Reshaping a nanobody against a cyclophilin-like domain

A loop tryptophan, in the company of other aromatic rings and several acidic side chains, is the most distinctive residue of this site on a cyclophilin-like domain-containing protein. Nothing here is measured in a laboratory: the structures and all changes in binding are a model's predictions.

Target: MTINVYSNGNTIVFKLNESNASKELYAQLPLSIETENFGNNEKIFYPPIKLSIKNTPVANAKAGTLAYYAPWGDVVMFYKDFGSVRGLYELGSVVSGSENIKNIFGKIEIKKGKL

Starting nanobody: EVQLVESGGGLVQAGGSLRLFCAASGFTDSRYIMAWLRQAPGKRREWVADIAGGVLTSYADSVKDRFTISRDNAKNTVSLQMNSLKPEDTAIYFCAREKEPRRYLDHISESDLGYWGQGTQVTVSS

Structure prediction before any mutation:
């Protein structure tokens, strides 16, 4: 499973793992959704339906990690290394466009990637 | 603006239970960590429990397995269920909110708290 994130003329592609949280995110696509900056290392958005963390691995986040922070219910696109916190789960990682994650702002489009 | 009002304190015999409530107003963002702290007579204020999001909780060792923090975002309230109370639990209990939202690395530090209620007295008689 891959997802395409379209932001400001750039395309960023993430490969999703086979976790329940990743499958639930995938099932909500396509999304048109506002993003938010958090800290100096994260671009985030809130999927309309919170993700179940069943069978979802804890994250050890690096630049390019796609994660879910269950306490807030946001999906996180990391553009700098972070590590782990309680409640942070891994959804996948960037496979294309990693240099453009830091430039995400405003409303983005998220679509299922082509098989 | 931000206001926190505690209630539910009172006198209870050792081994008994109380439930404290904190009514929050002036904000709706559920990302803020909420905490309970307590101050016994002649002692420094100590952290008791905190809650991130509504499910991630931490407890002081002295209250672990006896106290339960919970959060109702629809009512904008935080609760502390206190079971198996001991005389050592006698204190003024304060509800507090974090200054700025943060990822939950560990239990919240008192220096990260920016808003406080007036407190509610809990007295546990032997």

Numbering is sequential along each chain rather than by an antibody scheme. The tryptophan, target W72, meets binder R31 in CDR1 and P101 and R103 in CDR3, while CDR2 lies by target P71 and R86. Each mutant is built on the running best, initially this starting design, and compared with it.

Problem: What follows from G to L at position 53 in CDR2, with P to I at 101, R to G at 103 and L to I at 105 in CDR3?

Solution: Predicted affinity is far lower, and the mutant cannot be placed reliably. Binder R103 normally lies against target F38, Y69, W72 and V85 and forms salt bridges with E42 and D74. Glycine can do neither, a likely cost, though the other mutations may contribute.

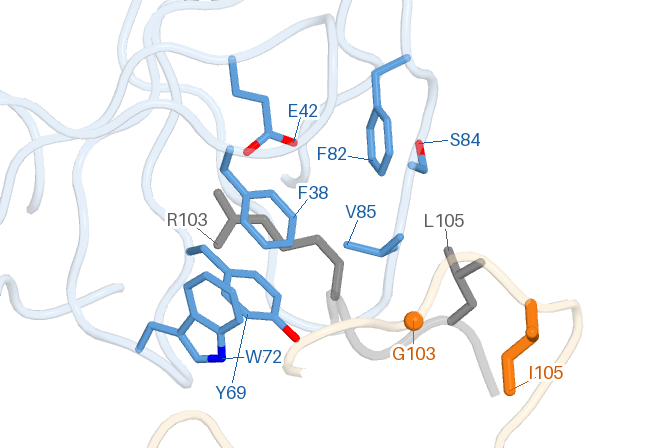
R to G at 103 and L to I at 105 on the earlier pose near target E42, W72 and V85, with old side chains gray, new ones orange and target residues blue. The close-ups each come from a single predicted structure, whose polar contacts are dashed; some don't hold up in repeat predictions, and the text doesn't count them.

Problem: How about R to Y at position 31, G to I at 53, R to Y at 102 and Y to E at 104?

Solution: These are predicted to weaken binding greatly, leaving no trustworthy pose. Binder R31 pairs with target E36 and hydrogen-bonds to Y46. Tyrosine lacks the charge for that pairing, which may explain part of the loss.

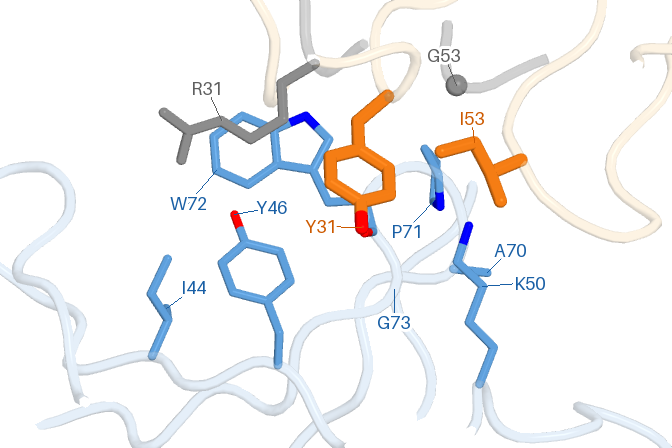
R to Y at 31 and G to I at 53, with target Y46, P71 and W72.

Problem: What comes of A to W at position 52, L to H at 56, R to W at 102 and R to Y at 103?

Solution: The mutant underperforms badly in silico, and its placement is uncertain. A ring at 103 might suit the target's aromatics but cannot replace the salt bridges. Binder L56, which rests on target P71 and R86, is also gone.

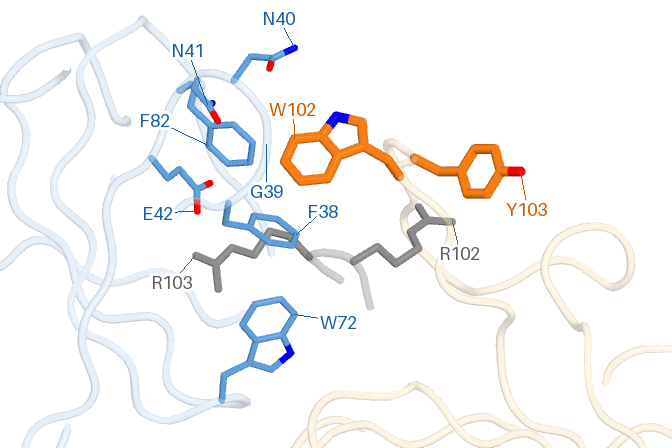
R to Y at 103 and R to W at 102, overlaid on the earlier pose by target F38, E42 and W72.

Problem: What about T to A at position 57, S to D at 58, R to I at 102 and Y to G at 104?

Solution: Predicted affinity is lower. Backbone hydrogen bonds survive, from binder 57 to target R86 and from 104 to target Y69. However, the tyrosine's packing against target R86 disappears, and binder R103 and L105 leave target V85, so thinner packing may be responsible.

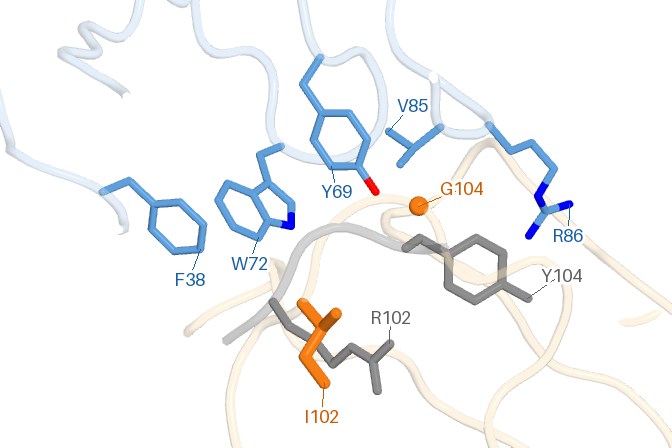
Y to G at 104 and R to I at 102, with target Y69, W72 and R86.

Problem: How does the binder fare with G to H at position 53, L to T at 56, and R to K at both 102 and 103?

Solution: The set is predicted to diminish binding sharply, and no dependable pose emerges. Lysine keeps the charge at 103 but lacks arginine's flat guanidinium group, which can stack on rings while bridging acids. That may matter, as may the CDR2 mutations.

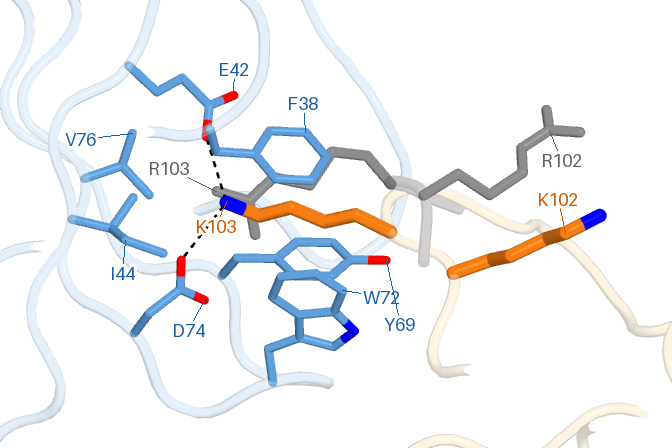
R to K at 102 and 103, with target E42, W72 and D74.

Problem: What is the effect of P to L at position 101 with Y to G at 104?

Solution: Predicted affinity is higher, and this becomes the running best. Where proline met only target W72, leucine also reaches F38. Glycine keeps the backbone bond to target Y69, although packing from 104 onto target R86 and from L105 onto target V85 is lost. Wider hydrophobic cover of the rings plausibly outweighs those losses, but neither mutation is tested alone.

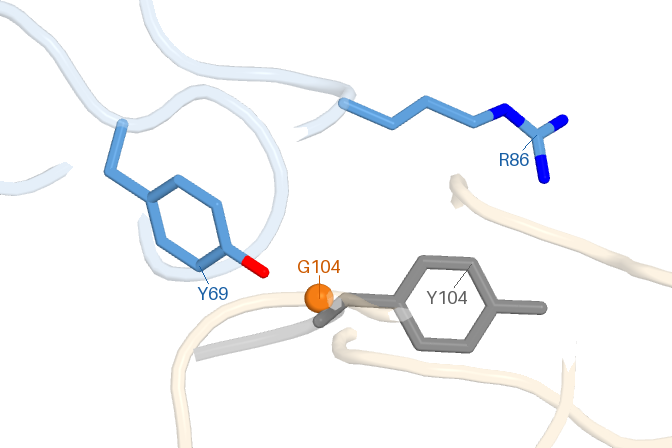
Y to G at 104, with target Y69 and R86.

Problem: What happens with G to M at position 53 and R to L at 103?

Solution: The pair is predicted to weaken binding severely, with no reliable placement. Leucine cannot reproduce the arginine's salt bridges to target E42 and D74. Methionine may also crowd a spot where glycine only brushes target P71.

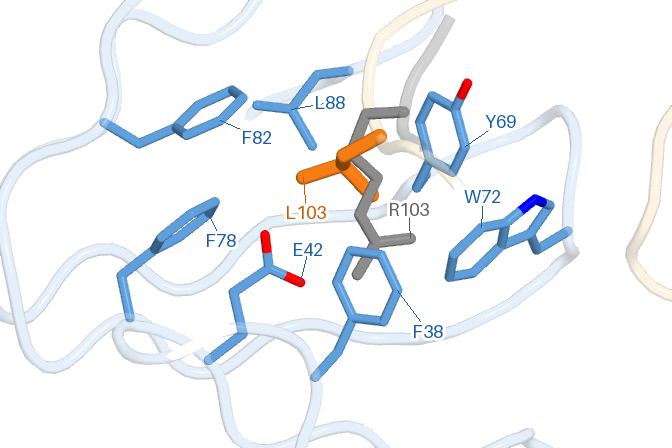
R to L at 103, with target F38, E42, W72 and F82.

Problem: And R to M at position 31, A to H at 52, V to A at 55 and L to D at 56?

Solution: Predicted affinity is much lower, and the pose is unresolved. Plausible costs are the missing salt bridge to target E36 and a charged aspartate where leucine covered the nonpolar ring of target P71.

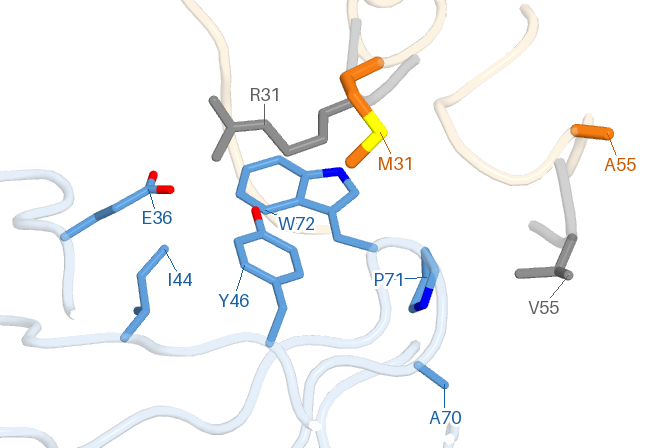
R to M at 31 and V to A at 55, with target E36, Y46 and P71.

Problem: What results from A to S at position 52, V to G at 55, T to A at 57 and R to I at 102?

Solution: This mutant underperforms in silico. Binder S52 and G54 gain hydrogen bonds to the backbone of target P71, and G54 another to target K50. Yet binder positions 56, 57 and 58 all release target R86, apparently an unfavorable trade.

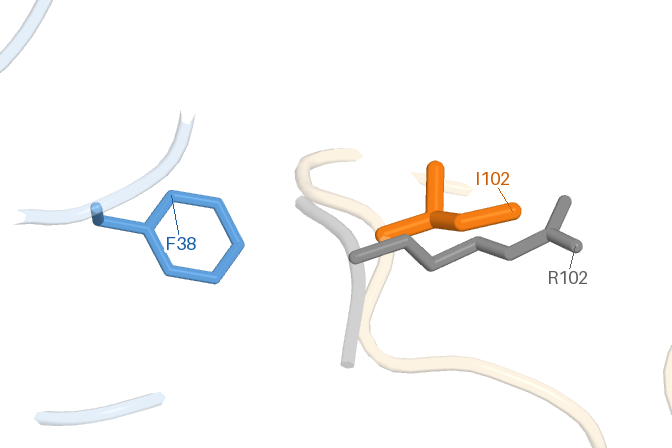
R to I at 102, with target F38.

Problem: Where do T to P at position 57, R to I at 103, G to W at 104 and L to Y at 105 lead?

Solution: They are predicted to diminish binding greatly. Isoleucine at 103 still sits among the target's aromatics but forms no salt bridges, suggesting that packing alone is insufficient there. Backbone bonds from 57 to target R86 and from 104 to target Y69 vanish too. New contacts, including a salt bridge from binder D50 to target R86, do not compensate.

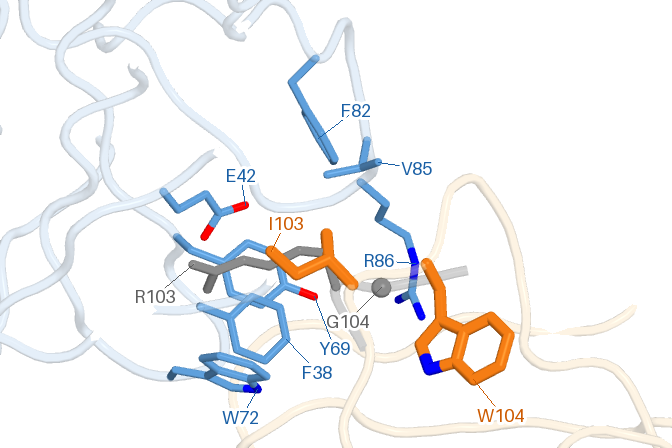
R to I at 103 and G to W at 104, with target E42, Y69 and R86.

Problem: What do A to D at position 52 and G to N at 54, both in CDR2, do?

Solution: They are predicted to strengthen binding, and both join the running best. Alanine only grazed target P71, whereas aspartate packs against it and hydrogen-bonds to target Y69. Binder N54 makes only glancing contact with that proline, so the aspartate seems the likelier contributor.

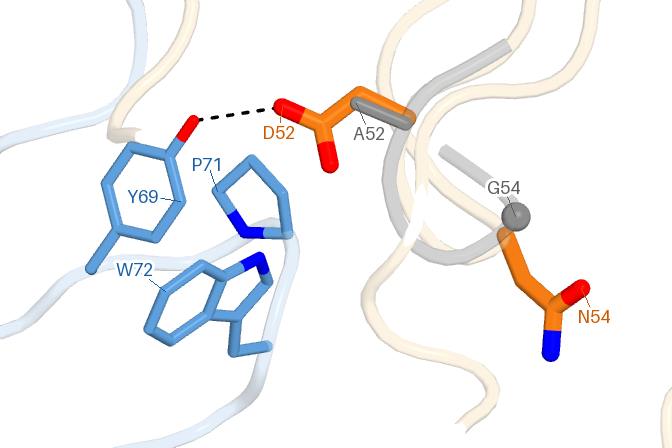
A to D at 52 and G to N at 54, with target Y69, P71 and W72.

Problem: How does T to A at position 57 fare alongside L to V at 105, D to S at 106 and H to P at 107 in CDR3?

Solution: The mutant outperforms the running best in silico and replaces it. A backbone hydrogen bond to target R86 is lost at 106 and gained at 57. Elsewhere, binder D52 adds a hydrogen bond to target W72, and R103 settles against target E42. The new side chains touch little, so the benefit may come indirectly from how the loops sit.

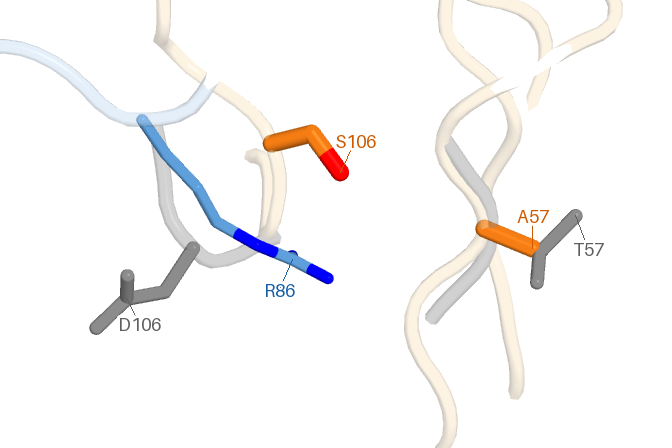
T to A at 57 and D to S at 106, with target R86.

Problem: What follows from R to Y at position 31 with G to I at 104?

Solution: Predicted affinity is far lower, and the complex cannot be modelled with confidence. Tyrosine again removes the charge facing target E36, while a branched side chain at 104 could disturb the backbone bond to target Y69.

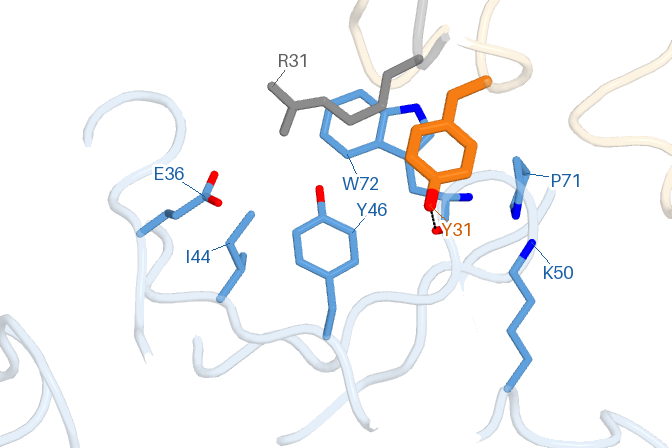
R to Y at 31, with target E36, Y46 and W72.

Problem: What about R to I at position 31 and D to I at 52?

Solution: In silico, this pair underperforms by a wide margin. The isoleucines keep packing against target W72 and P71, respectively. However, 31 loses its polar bonds to target E36, Y46 and W72, and 52 loses those to target Y69 and W72. Hydrophobic contact appears a poor substitute.

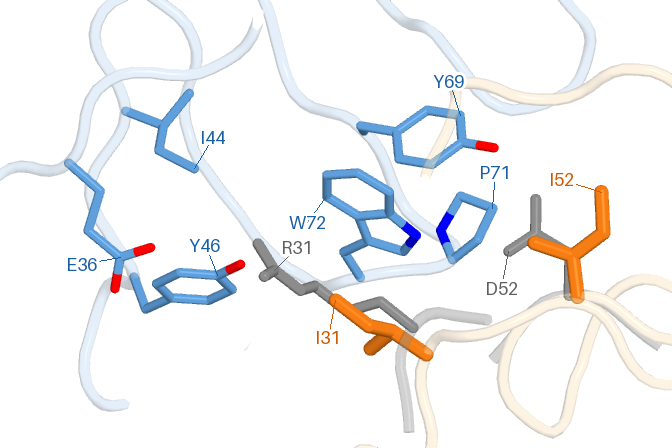
R to I at 31 and D to I at 52, with target E36, Y46, Y69 and W72.

Problem: What comes of R to N at position 31, N to A at 54, L to Y at 56 and S to D at 106?

Solution: The combination is predicted to weaken binding greatly. Asparagine keeps a hydrogen bond to target Y46 but no salt bridge to E36, and binder D52 loses its hydrogen bonds. These losses seem to outweigh a new backbone bond from A54 to target P71 and a salt bridge from D106 to target R86.

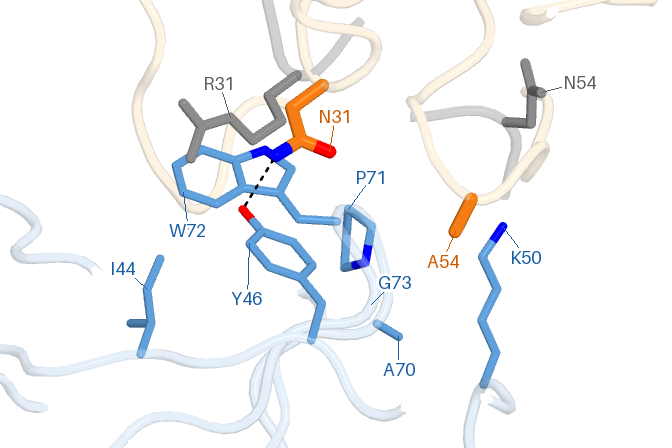
R to N at 31 and N to A at 54, with target Y46, K50, P71 and W72.

The overall best carries A to D at position 52, G to N at 54, T to A at 57, P to L at 101, Y to G at 104, L to V at 105, D to S at 106 and H to P at 107. Its predicted affinity is far higher than the starting design's, and its interface is modelled with confidence.

Final nanobody: EVQLVESGGGLVQAGGSLRLFCAASGFTDSRYIMAWLRQAPGKRREWVADIDGNVLASYADSVKDRFTISRDNAKNTVSLQMNSLKPEDTAIYFCAREKELRRGVSPISESDLGYWGQGTQVTVSS

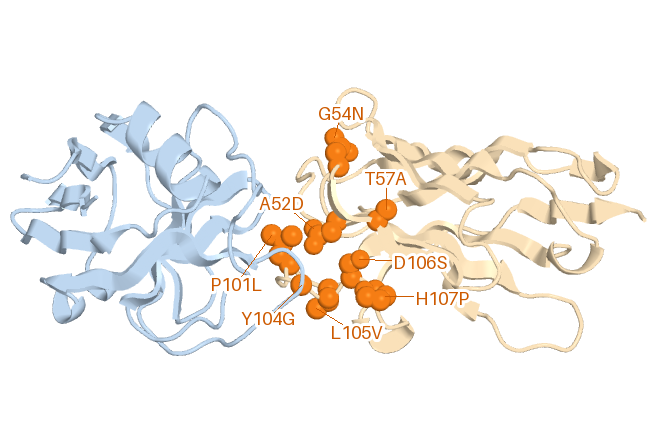
The final complex, with the target pale blue, the binder pale orange and side chains that differ from the start as orange spheres.

The predictions favor a binder that surrounds target W72 with both packing and polar bonds. Arginine at 103 lies among the target's rings while pairing with E42 and D74, and arginine at 31 engages target E36, Y46 and W72. Every mutant replacing either has much lower predicted affinity, though each carries other mutations too. Around them, the favored residues are leucine at 101 against target F38 and W72, aspartate at 52 bonding to target Y69 and W72, and aliphatic side chains at 55 and 56 over target P71. Small residues suffice at 57 and 104, which bond through the backbone, and serine at 58 helps hold target R86.

The predictions argue against trading either arginine for hydrophobic contact, or loosening the hold of CDR2 on target R86. More tentatively, since these mutations always accompany the loss of one of those arginines, they disfavor bulk at 53, proline at 57, and glutamate, isoleucine or tryptophan at 104.